A lysine on a helix near the C-terminus of the rice protein Os11g0668650 anchors this site, with aromatic residues beside it and charged loops nearby. The binder is a nanobody that covers the helix with its framework and first two CDR loops and reaches the target's loops with CDR3. All structures and outcomes here come from a prediction model, and real binding may differ.

Target: MASDDYRLQFTSNLESPLFTGCQIKLEVRMINSDGNVIKSGPLSSAKIELLVLRDDFACDVVGNCTTEQLDEKEVKTRDGHISVLKGVVARRLVEGTCSFPGIQFREGSLRRTFTIAARVNRNEATGGHRVQEAFMGPVVVQTNRNKRKFFEKFYDY

Starting nanobody: QVQLQESGGGLVQPGGSLTLSCAASGYTSSIYIMGWFRQAPGKENEGVAAINPRRGSTTYADSVKGRFTISRDNAKDTVYLRMNSLKPEDTAIYYCASDVVDKELGIIRDYWGQGTQVTVSS

Numbering runs sequentially along each chain, not by an antibody scheme. The lysine is target K147, which starts out paired with binder D99 and D110. The starting nanobody is the current lead until a variant outperforms it.

## Trial 1: D102->S

If D102->S is made, the binder is predicted to bind worse. This CDR3 aspartate forms a salt bridge with target R78, and the serine variant has no reliable bound structure. Serine is polar but uncharged, so the lost charge pairing is a likely cause.

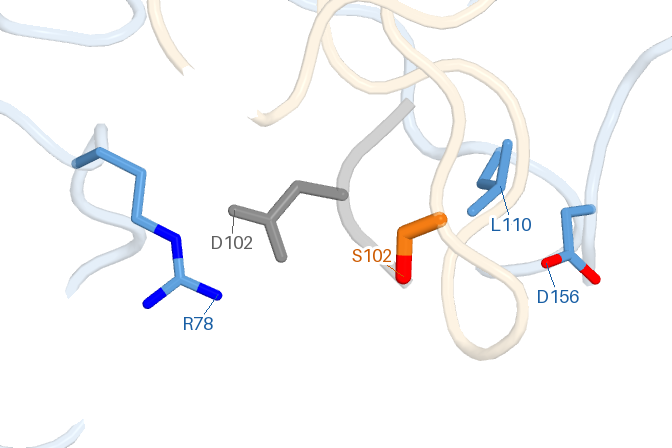
D102->S is overlaid on the earlier pose near target R78, L110 and D156, with the old side chain gray, the new one orange and target residues blue. Here and below, any dashes link polar atoms that lie close in one sampled model; the text counts only contacts that most of the models share.

## Trial 2: R109->I

The predicted consequence of R109->I is weakened binding. This CDR3 arginine has mixed surroundings: it pairs with target E107 but lies near the like charge of target R106. Isoleucine removes both attraction and repulsion, and the model cannot place the variant confidently. In this design, the attraction may matter more.

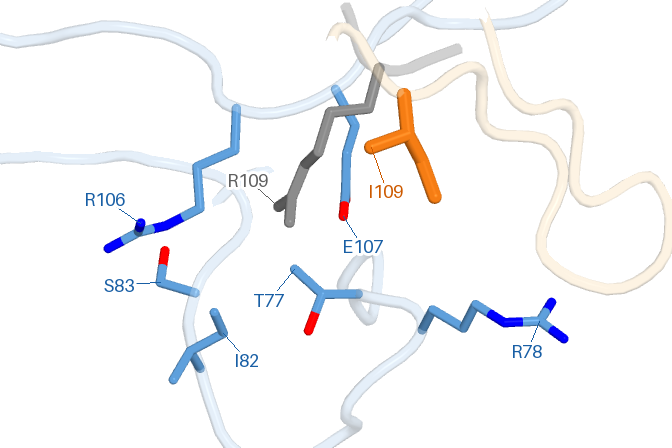
R109->I is shown with target R78, R106 and E107.

## Trial 3: R109->V

With R109->V, modelled binding suffers. Valine also gives up the salt bridge to target E107, and no dependable complex emerges. Since it is smaller than isoleucine, excess bulk is an unlikely explanation for either result.

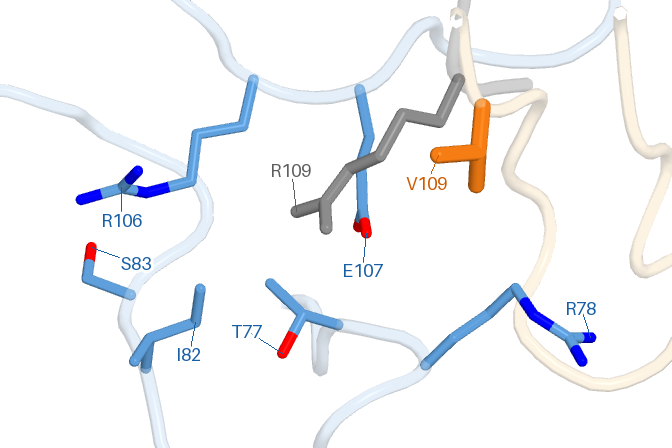
R109->V is shown beside target R106 and E107.

## Trial 4: K103->L and R109->P

For K103->L with R109->P, the prediction is unfavorable. In CDR3, K103 rests against target Y157 and hydrogen-bonds to its backbone, which a leucine side chain cannot do. Proline removes the charge facing target E107 and constrains the loop. The variant's placement is uncertain, and the two effects cannot be separated.

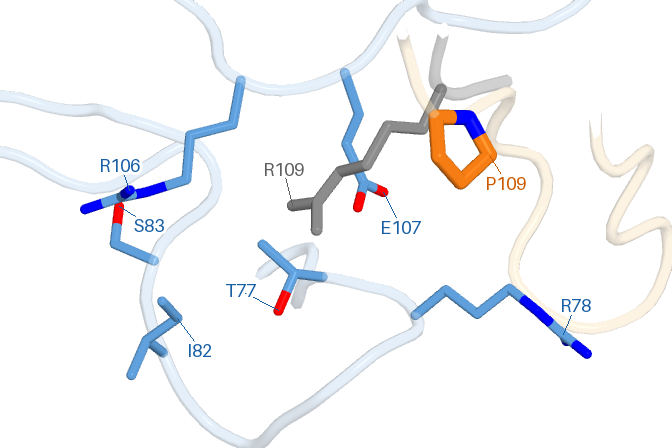
R109->P is shown with target R78, R106 and E107.

## Trial 5: V101->E

V101->E is predicted to hurt binding. The CDR3 valine sits against target L110 and Y155, whereas the glutamate variant finds no convincing pose. Putting a charge on this largely nonpolar patch probably means shedding water without gaining a partner.

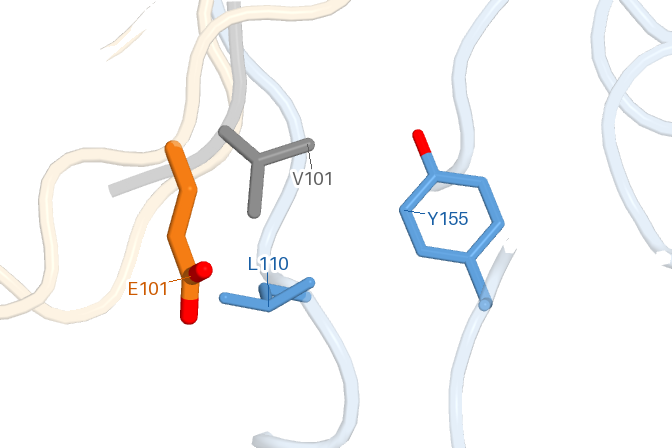
V101->E is shown with target L110 and Y155.

## Trial 6: N52->S and R109->I

If N52->S and R109->I are combined, the binder is expected to bind worse. N52 in CDR2 touches target F154, R109 pairs with target E107, and with both replaced the complex is unreliable. R109->I is unfavorable alone, so all we learn about serine is that it does not compensate.

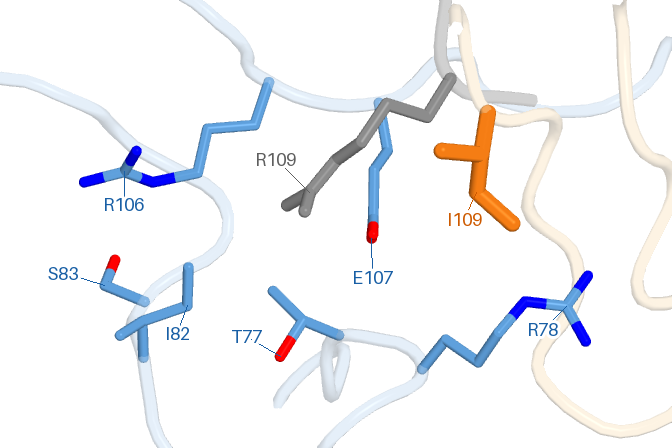
R109->I is shown among target T77, R106 and E107.

## Trial 7: D102->P, I108->V and R109->Y

The computed consequence of D102->P, I108->V and R109->Y is weakened binding. These CDR3 mutations remove salt bridges to target R78 and E107 and shorten I108, which nestles against target G108, L110, T143 and Y155. With no trustworthy pose, no single mutation can be blamed.

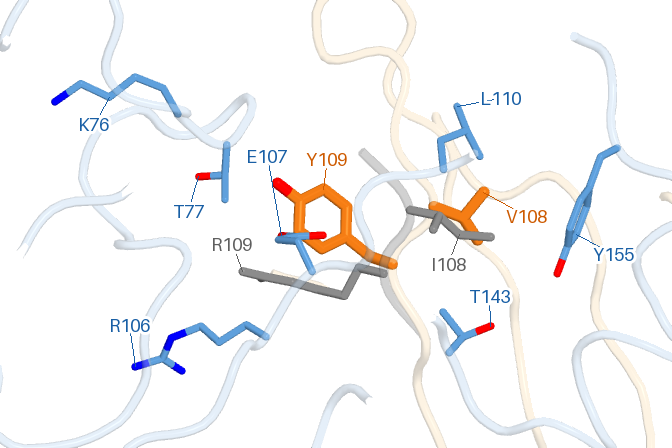
I108->V and R109->Y are overlaid on the earlier pose near target R106, E107, L110, T143 and Y155.

## Trial 8: D102->Y

With D102->Y, predicted binding suffers. Tyrosine could in principle stack against target R78 in place of the salt bridge, but the model settles on no clear complex. Small and large neutral replacements now both fare poorly, suggesting that the negative charge matters. The starting nanobody remains the current lead.

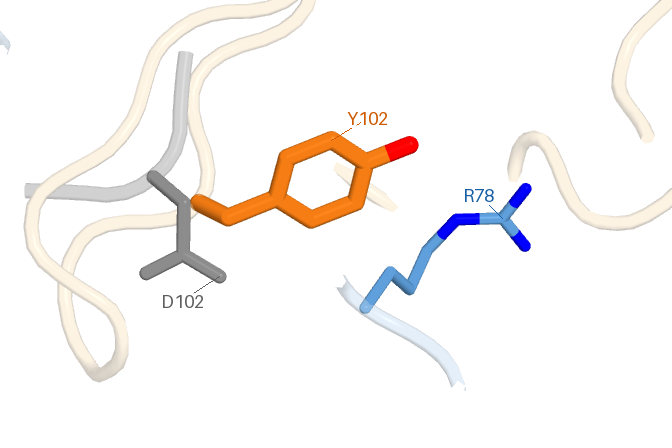
D102->Y is shown with target R78.

## Trial 9: T59->Q

For T59->Q, the predicted effect is about neutral. Glutamine keeps this CDR2 position against target F150, K153 and F154 but loses threonine's hydrogen bond to K153. Elsewhere, binder E104 loses its salt bridge to target R78. Neither bond appears essential, and the mutation is not carried forward.

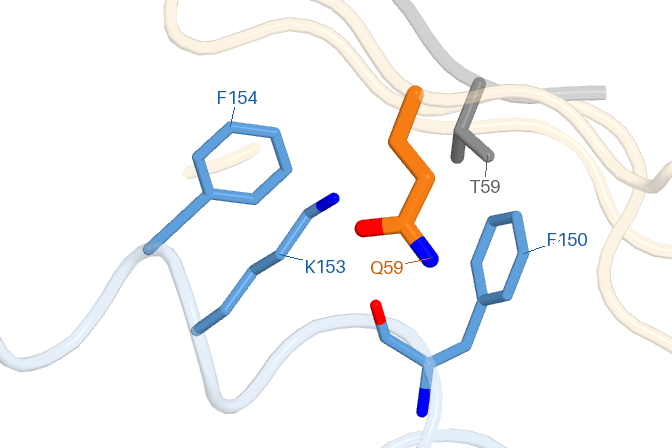
T59->Q is shown with target F150, K153 and F154.

## Trial 10: I107->L

I107->L is predicted to help binding greatly. In CDR3, isoleucine lies against target E107 and F114; leucine keeps these contacts and also reaches target V75. The two side chains are isomers, but leucine branches farther from the backbone, which plausibly suits this recess better. The added contact may not explain the whole gain. This variant becomes the current lead.

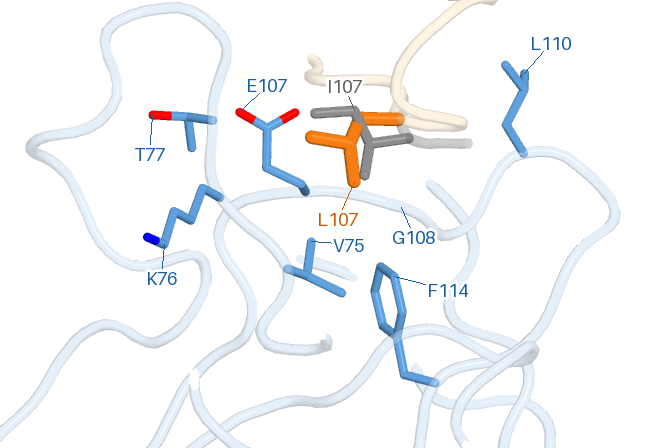
I107->L is shown with target V75, E107 and F114.

## Trial 11: R109->Y

If R109->Y is made in the current lead, the model expects worse binding. Tyrosine still touches target E107 and hydrogen-bonds to the backbone of target R78, but the salt bridge is gone. Binder Y27 and Y32 gain contacts, while binder V101, K103 and D110 lose packing on target Y155, Y157 and K147, respectively. The gains apparently do not cover the losses, and the mutation is dropped.

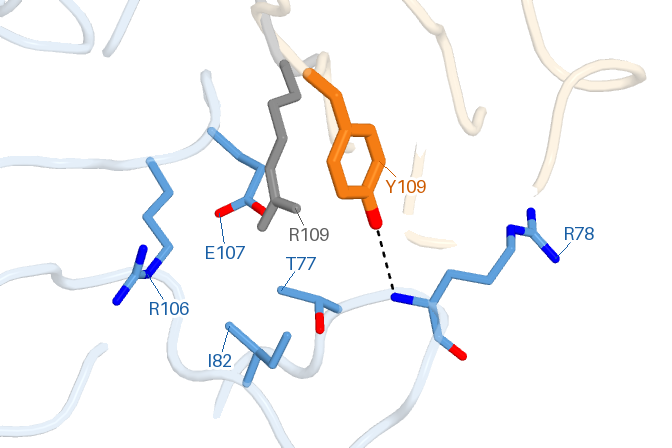
R109->Y is shown with target R78, R106 and E107.

## Trial 12: D99->N and L107->H

The predicted consequence of D99->N with L107->H is greatly weakened binding. D99 in CDR3 pairs with target K147, touches target F151 and hydrogen-bonds to target Y155; asparagine keeps its shape but removes its charge. Histidine puts a polar ring where leucine meets target V75 and F114. No credible complex remains, and either mutation could be responsible.

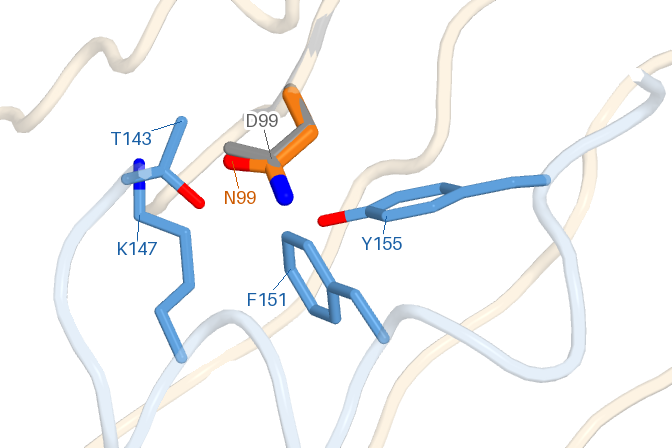
D99->N is overlaid on the earlier pose with target T143, K147, F151 and Y155.

## Trial 13: S98->H and Y111->D

With S98->H and Y111->D, modelled binding suffers. Both original CDR3 residues hydrogen-bond to target K147 through their backbones. Afterwards, H98 only grazes target K147 and F151, and D111 makes no lasting contact. Side chains can disturb backbone bonds by reshaping a loop, which may be what happens here.

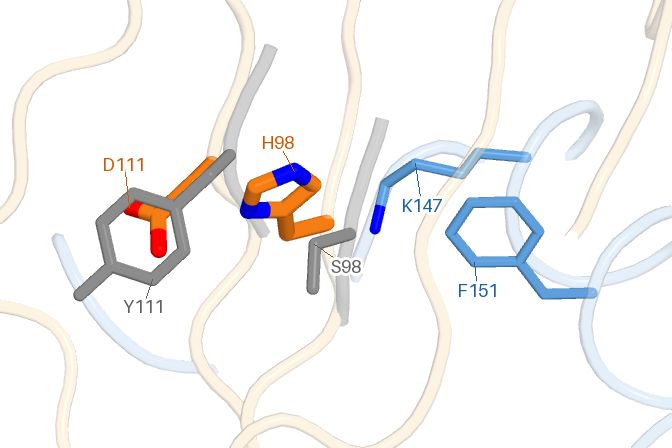
S98->H and Y111->D are shown with target K147 and F151.

## Trial 14: N52->Q, R54->A and R109->Y

For N52->Q, R54->A and R109->Y together, the prediction is favorable. In CDR2, Q52 keeps the contact with target F154, and binder position 54 has no stable contact before or after. Y109 leans on target E107 without a salt bridge. Binder S57 now meets target F154 and binder D99 hydrogen-bonds to target T143, although the packing lost in trial 11 is lost again.

Because R109->Y alone is unfavorable, one or both CDR2 mutations appear to tip the balance, perhaps by adjusting how the nanobody sits. All three enter the current lead.

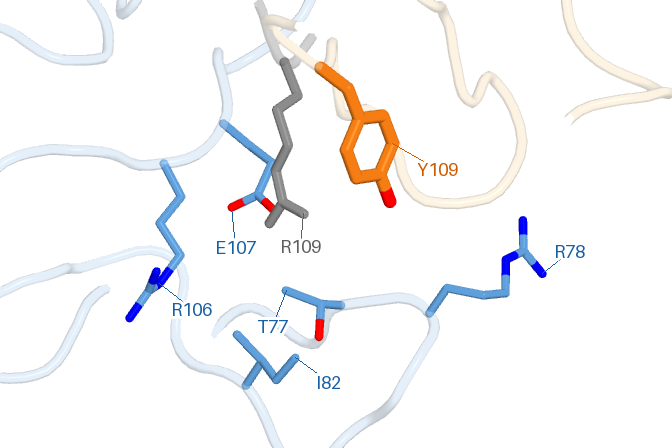
R109->Y is shown near target T77, R78, R106 and E107.

## Trial 15: K103->E and G106->Q

K103->E with G106->Q is predicted to help binding. By now K103 merely brushes target L110, whereas glutamate forms a salt bridge with target R111. Q106 keeps glycine's backbone hydrogen bond to target R54 and adds a side chain against target R112. Binder D110 gains contact with target N144, while binder D99 loses packing on target K147. An acid and a neutral polar residue plausibly suit this arginine-rich surface, though their contributions are not separated. Both join the current lead.

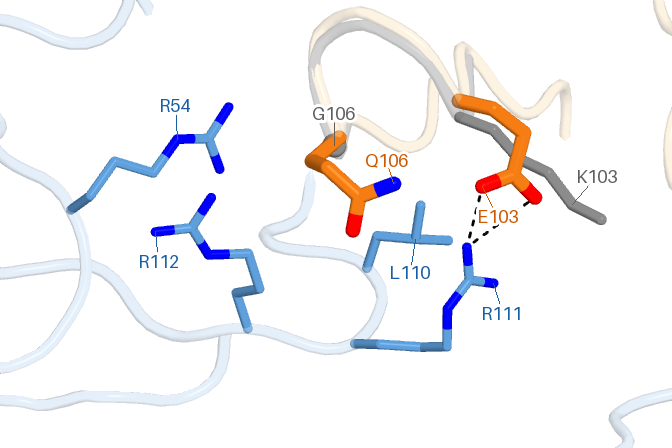
G106->Q and K103->E are shown with target R54, L110, R111 and R112.

## Trial 16: Q52->F, E103->Y and D110->W

If Q52->F, E103->Y and D110->W are made, the binder is predicted to bind far worse. In the current lead, Q52 hydrogen-bonds to the backbone of target F154 and E103 pairs with target R111. D110 pairs with target K147 and hydrogen-bonds to target T20 and N144. Bulky aromatics cannot reproduce that polar network and may crowd it. The model finds no secure pose, and the mutations are discarded.

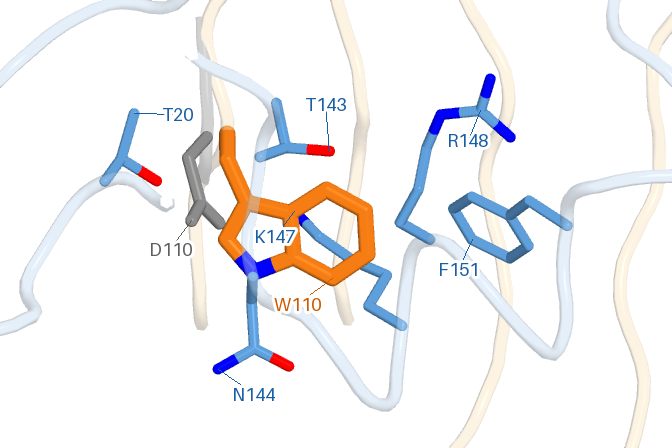
D110->W is overlaid on the earlier pose near target T20, T143, N144 and K147.

## What the target wants

The best design comes from trial 15 and carries N52->Q, R54->A, K103->E, G106->Q, I107->L and R109->Y. It is predicted to bind far better than the start, with a confidently modelled interface.

Final nanobody: QVQLQESGGGLVQPGGSLTLSCAASGYTSSIYIMGWFRQAPGKENEGVAAIQPARGSTTYADSVKGRFTISRDNAKDTVYLRMNSLKPEDTAIYYCASDVVDEELQLIYDYWGQGTQVTVSS

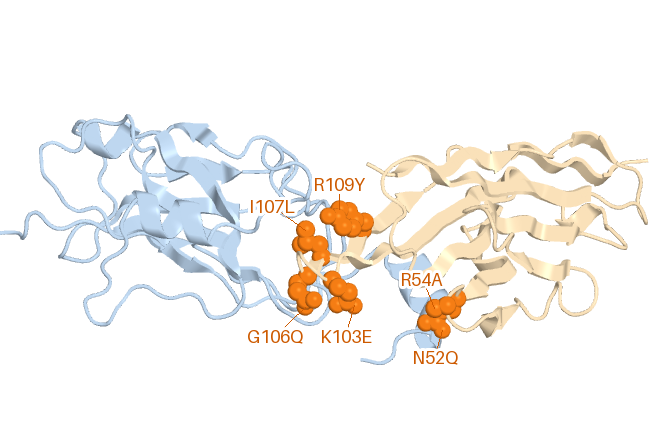
The final complex shows the target in pale blue, the binder in pale orange and the mutated side chains as orange spheres.

The predictions favor a binder that answers the target's positive charges with acids: D99 and D110 for target K147, D102 and E104 for target R78, and E103 for target R111. Of these, D102 has the most direct support from single mutations. The backbone at binder 98 and 111 also holds target K147.

The modelled interface also relies on close packing. Binder I33, F37, A50, Q52 and T59 cover the aromatic face formed by target F150, F151, F154 and Y155. Nonpolar V101 and I108 meet target L110, and leucine at binder 107, beside target F114, gives the clearest single gain.

The predictions argue against neutralizing binder D102, putting an acid at 101, or swapping several polar anchors for large rings at once. Binder 109 depends on context: arginine is preferred over each replacement tried alone, and tyrosine is favored only alongside the Q52 and A54 pair.